Target, a thioredoxin domain-containing protein from Psychromonas (possibly one domain of it): MEYEMLVCTHCLAVNRAARDHFSNSPLCASCGATLLPERPVDADLELFQHLIVESSLPVVADFWGAWSTDSHAMVSAFITMTQTFKGDAVFIKINSESEQVLAGRYDLQDIPTFILFKEGKEYHRLSGELTEQEFKAWLERYLRVKREIVSFNPNLVL

Starting design, a 94-residue minibinder: SALQRTIRFLKDEKSNYVRDVEHGRFESPQAKMDFLYAVQEALKRFVKDYPQYRDELQPLLNELVDLVMSGASKEEVAAKMDAIIGVLEGVAAQ

The two are predicted to dock like this:
Amino acid sequence: MEYEMLVCTHCLAVNRAARDHFSNSPLCASCGATLLPERPVDADLELFQHLIVESSLPVVADFWGAWSTDSHAMVSAFITMTQTFKGDAVFIKINSESEQVLAGRYDLQDIPTFILFKEGKEYHRLSGELTEQEFKAWLERYLRVKREIVSFNPNLVL
Amino acid sequence: SALQRTIRFLKDEKSNYVRDVEHGRFESPQAKMDFLYAVQEALKRFVKDYPQYRDELQPLLNELVDLVMSGASKEEVAAKMDAIIGVLEGVAAQ
């Protein structure tokens, strides 16, 4: 039986939930809000810190800025990824202007920057506008931690 | 532009690789292949639009594969990534 530690994004309570119950839309035991939101959640420093410390699911953060046309262009793709990978990761949006502590902590060189966190630590990042297909491929690649390798073929042809 | 997006993607993957090595996260064969496949896919997109550069890029990708699979230093891998990125940047400057 596989379990995950899910942080309620409404009340910050930590919930333990079995993965085979994820399709039943698990609810927070403390406040009744969904534990698997279908849309990205706006996060401040407090929610972010709870997620990094307590979530057993990876966290995908969109550090965005209102001035950035690339941030605007990525809104629908990020929503689609939230739904596509529901139960595989927690998707949050962080306003880089209002959350300057976080923006400084992660040394954002460009906006938007998408950071994938695993076990509370930055794993990988991408910056700027991507096609939805490029973003999906990146998430498919890096949200899956281990695969059995049947064979290596080091001849990577262009 | 698609070219500029590909250049940015490769720069991010270089930084991700360096970070993974620095934090001891690059120890499985799968992590190595994930990086190499990401680079290959980006270069395939570029070559689809600029097929005249296939012959220049294929040896660089082969060398990158050899460096990563043989456990070369993060500096050696980063330098090879810079050479690859430089080919694309040369096209973008035209």

The site had three main parts. Binder helix 1 lay along the target's E122–S127 strand, helix 2 crossed target residues E134 and R141, and helices 2 and 3 met the target's largely hydrophobic tail, I149–L158. All structures and binding effects here were computed, not measured. Every substitution was in the binder, and each mutant was built on and compared with the best design so far.

## Mutant 1

N16G with D34R was predicted to be severely damaging, and no reliable complex emerged. In helix 1, N16 had touched target H124 and hydrogen-bonded to the R125 backbone, which requires a side chain that glycine lacks. In helix 2, D34 had rested against target R141, which might repel another arginine.

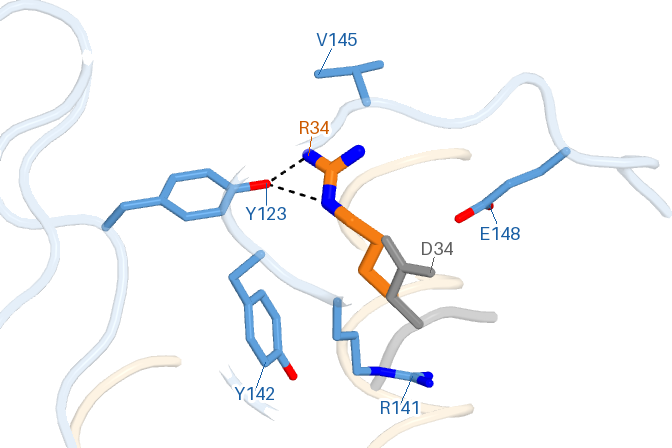
D34R near target R141 and Y142, with the old side chain gray, the new one orange and target residues blue. Each close-up shows one of several predicted models, with close polar atoms joined by dashes; the text counts only contacts that most of the models share.

## Mutant 2

With D34E, A38G and N62F, predicted binding was sharply reduced. D34 and A38 had both met target R141, while N62 in helix 3 only grazed target L156. The new placement was uncertain, but glycine may have removed a contact and loosened helix 2.

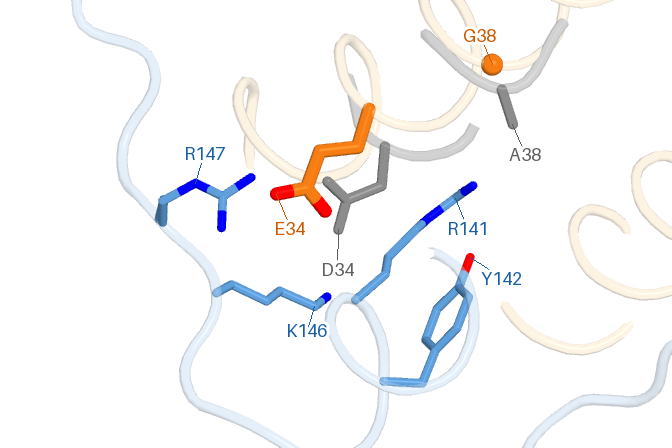
D34E and A38G near target R141 and Y142.

## Mutant 3

R8L and D12F, both in helix 1, were together predicted to be very harmful, leaving no dependable binding mode. R8 had lain against target S127 and G128. D12 had touched target L126 and hydrogen-bonded to both the backbone and side chain of S127, bonds that phenylalanine cannot supply.

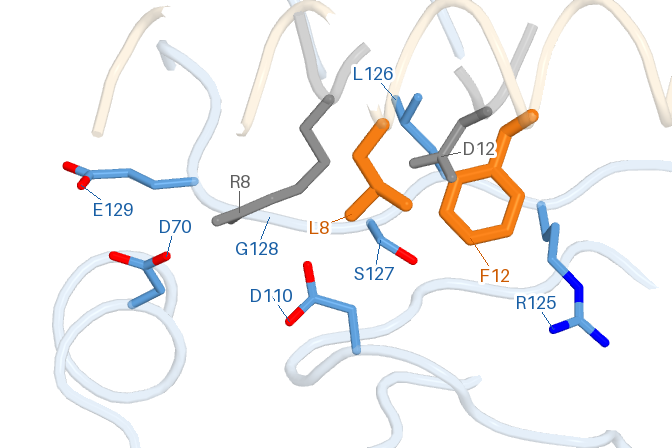
R8L and D12F near target L126, S127 and G128.

## Mutant 4

E13Q, R25L and Q40R greatly reduced predicted binding. E13 had hydrogen-bonded to target Y142, and loop residue R25 had touched target Y123. Q40, in helix 2, had met target L156 and bonded to the V157 backbone. Without a trustworthy model, the cause remained unclear.

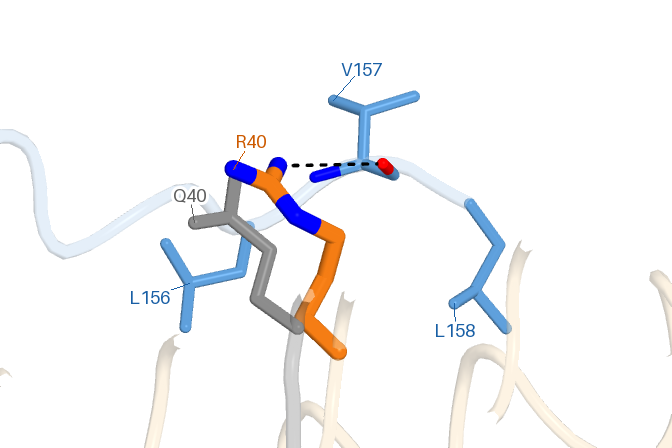
Q40R beside target L156, V157 and L158.

## Mutant 5

F9Y, D34Y and L57V were jointly predicted to be advantageous, and this became the best design so far. Y9 kept the contact with target L126. Y34 reached target Y142 as well as R141, plausibly because a broad aromatic ring suits both neighbors. In helix 3, V57 met target L158, which L57 had only brushed. The gain came despite losing E13's hydrogen bond to target Y142 and R54's packing against target L158.

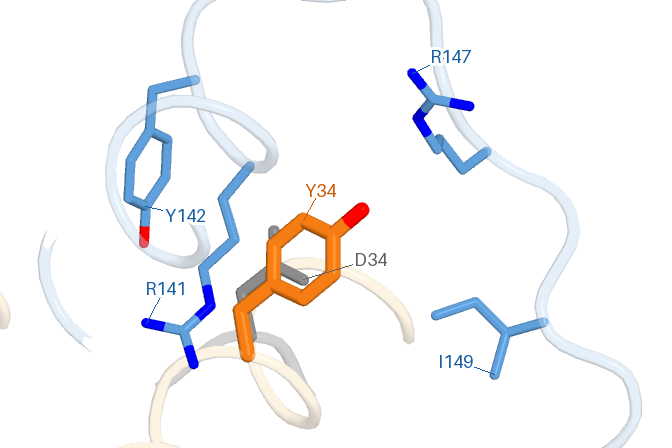
D34Y beside target R141 and Y142.

## Mutant 6

The combination D12P, Q30K and Y34H was predicted to be highly damaging, and its position on the target was unresolved. Proline cannot reproduce D12's bonds to target S127 and tends to break helices. Q30 had touched target K146 and bonded to the R147 backbone, a basic patch that might disfavor lysine. Histidine also offered target R141 and Y142 a smaller ring.

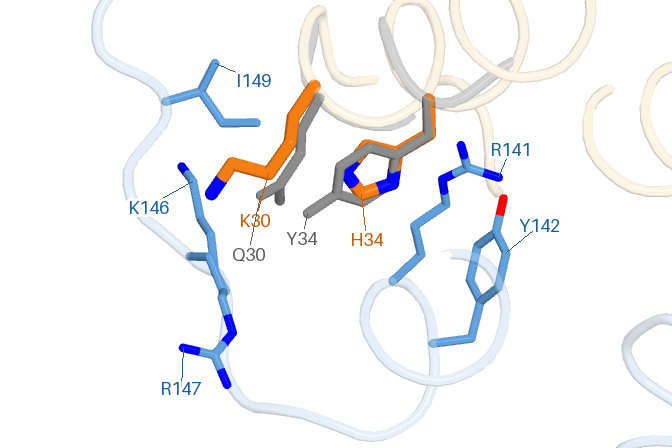
Y34H and Q30K, overlaid on the earlier design's pose, near target R141, Y142, K146 and R147.

## Mutant 7

Y9F with D12N was predicted to be strongly harmful and gave no credible complex. Phenylalanine at 9 had already contacted target L126 in the starting design, so suspicion fell more on D12N. Asparagine is similar in size to aspartate, but trades a charged oxygen for a donor group, perhaps spoiling the bonds to target S127.

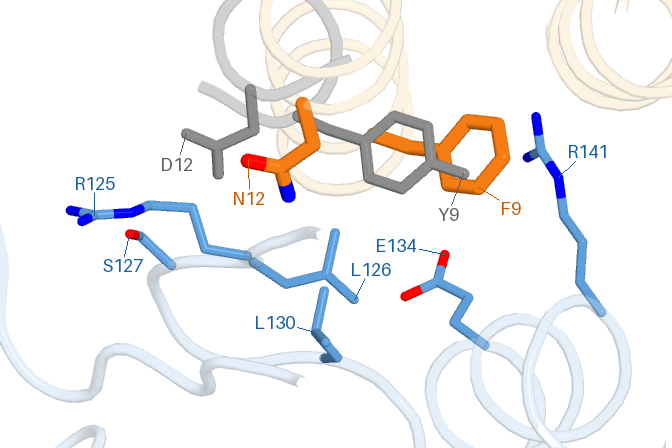
D12N and Y9F near target L126 and S127.

## Mutant 8

Predicted binding was much reduced by R8S, R19V, Y34D and R45N. R19 and R45 had formed salt bridges with target E122 and E134, which neutral replacements cannot make. R8 had touched target S127, and Y34 had covered target R141 and Y142. No clear pose was available to separate these effects.

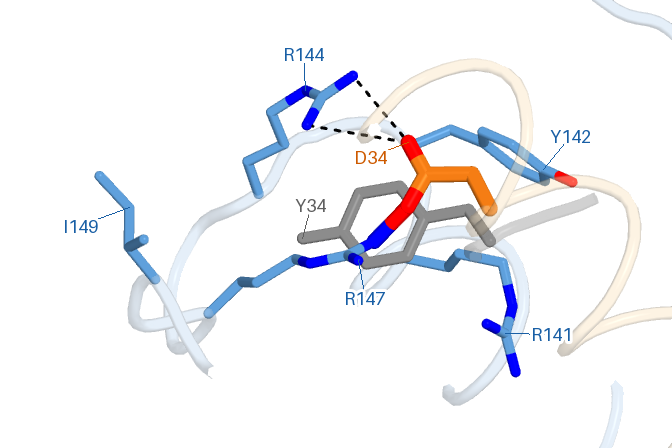
Y34D near target R141 and Y142.

## Mutant 9

D12P, E13R, R25G and K44R were predicted to be very damaging as a set, leaving the binding mode undefined. Proline again displaced the partner of target S127, and glycine removed the side chain that had touched target Y123 and bonded to its backbone. E13 had only skimmed target L126 and W138, while K44 had lain against target L158.

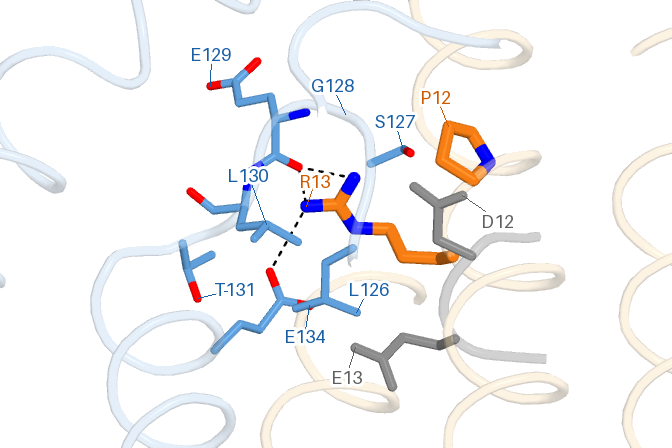
D12P and E13R near target L126, S127 and E134.

## Mutant 10

N16Q plus L61M sharply reduced predicted binding, and no convincing arrangement was found. Glutamine's extra carbon may have moved the amide out of register with the target's R125 backbone. Alternatively, flexible methionine may have fitted target L156 and L158 less well than L61 had in helix 3.

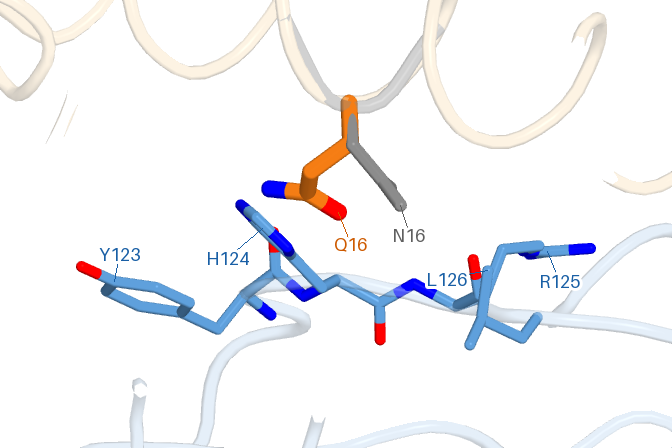
N16Q, overlaid on the earlier design's pose, near target H124 and R125.

## Mutant 11

Y37L with Q58V was predicted to be helpful, and both were carried forward. Y37 in helix 2 had met target F152 and L156, whereas L37 only grazed R141 and L156. V58 in helix 3 still touched target L158 but lost glutamine's bonds to the L156 and L158 backbone. Elsewhere, binder P29 and M69 gained contacts with target I149 and P154, while V47 and V57 lost theirs with target L158. The smaller hydrophobic side chains may have let the tail settle differently.

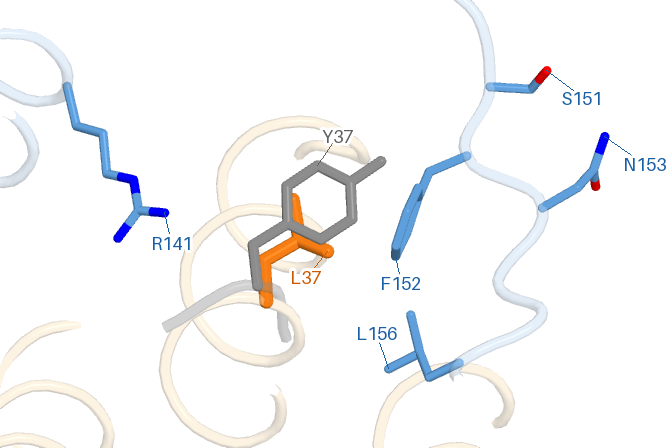
Y37L near target R141, F152 and L156.

## Mutant 12

R25K and E41R were together predicted to be severely harmful, with no reliable placement. E41 in helix 2 had formed a salt bridge with target R141, so the reversal probably turned attraction into repulsion. Lysine at 25 kept the charge but lacked the flat guanidinium of the arginine that had engaged target Y123.

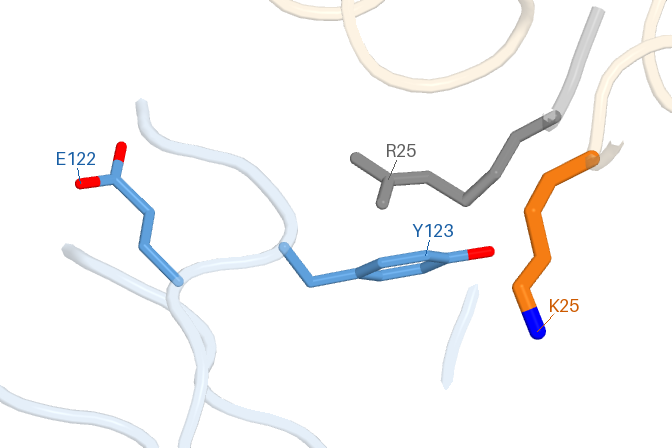
R25K near target E122 and Y123.

## Mutant 13

With E13L, V21A, F26M and D66A, predicted binding was improved, making this the best design so far. None of the new residues touched the target consistently, and only E13 had previously brushed it, at L126. Binder Y9 and R45 gained contacts with target E134, and R19 no longer sat near the like charge of target R125, although R25 lost its bond to the target's Y123 backbone. The benefit was presumably indirect.

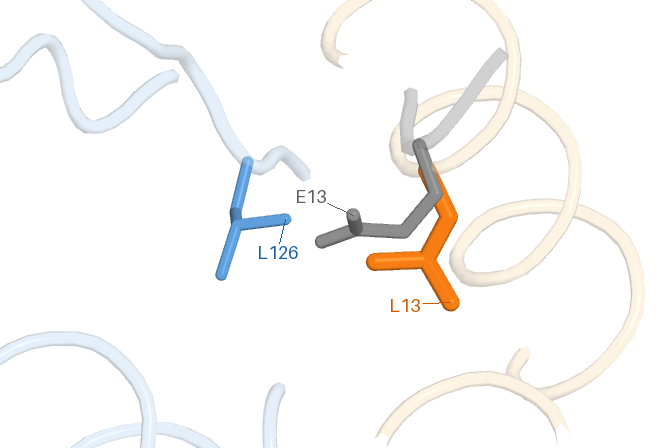
E13L near target L126.

## Mutant 14

R25Q, V58F and L61H were predicted to be highly damaging overall. Q25 hydrogen-bonded to target Y123 and, through its backbone, to R141. F58 and H61 still touched target L158, and H61 bonded to the L156 backbone. Helix 1 gained contacts with target D70, Y123 and L130, but D12 lost its bond to the target's S127 side chain, and R8 lost its salt bridge to target D70 and contact with G128. These losses, or a polar histidine beside the hydrophobic tail, may have outweighed the new bonds.

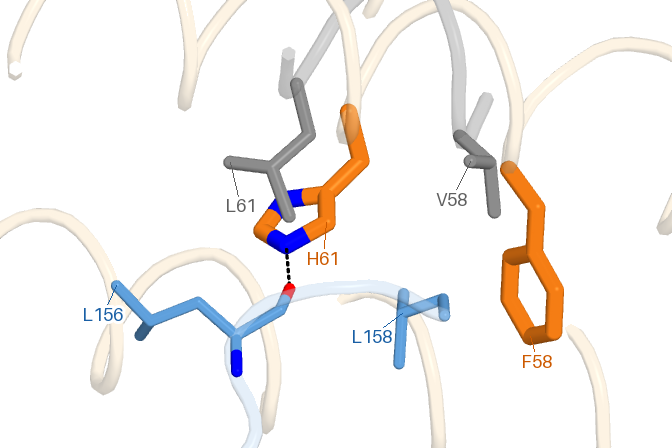
L61H and V58F beside target L156 and L158.

## Mutant 15

R5Y, Y34M and Q40R greatly reduced predicted binding and left the complex poorly defined. Tyrosine removed a positive charge beside target E129, methionine replaced the ring against target R141 and Y142, and arginine may have been too long to keep Q40's bond to the target's V157 backbone.

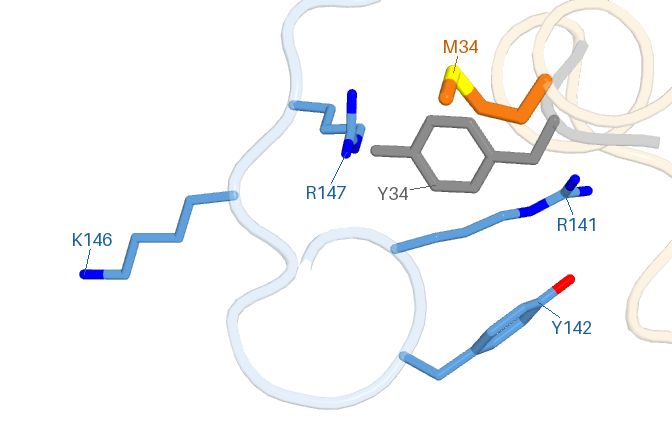
Y34M near target R141 and Y142.

## The final design

Mutant 13 was the best overall, carrying F9Y, E13L, V21A, F26M, D34Y, Y37L, L57V, Q58V and D66A. Its interface was modelled with confidence, and its predicted binding was far better than that of the start.

Final sequence: SALQRTIRYLKDLKSNYVRDAEHGRMESPQAKMYFLLAVQEALKRFVKDYPQYRDEVVPLLNELVALVMSGASKEEVAAKMDAIIGVLEGVAAQ

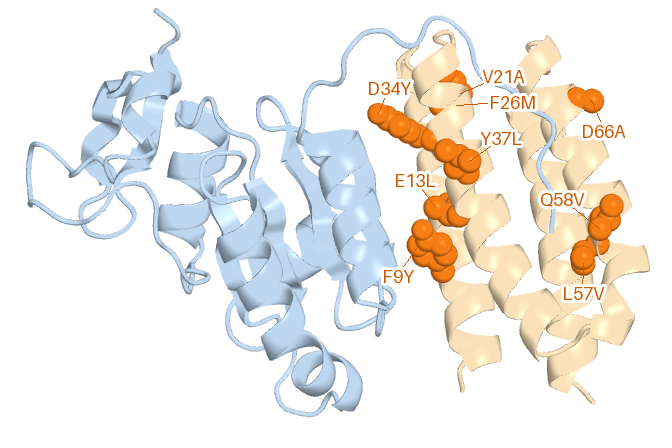
The final complex, with the target pale blue, the binder pale orange and side chains that differ from the start as orange spheres.

## What the predictions favor

No substitution was tested alone, so these preferences are inferences. Along the target strand, the predictions favored short polar side chains, with binder D12 bonding to S127, N16 to the R125 backbone and D20 to H124. Aromatic Y9 covered target L126, and R25 met target Y123.

Complementary charges paired binder R8, R19 and R45 with target D70, E122 and E134, and binder E41 with target R141. Tyrosine was favored at 34, against target R141 and Y142.

The target's tail favored nonaromatic hydrophobic side chains, including binder M33, L36, L43, V58, L61, V65 and M69, with Q40 and R54 bonding to its backbone.

The predictions argued against replacing D12, N16, R25 or Y34, and against arginine at 40 or a positive charge facing target R141. Even conservative changes appeared in heavily penalized mutants, and new hydrogen bonds did not guarantee better predicted binding.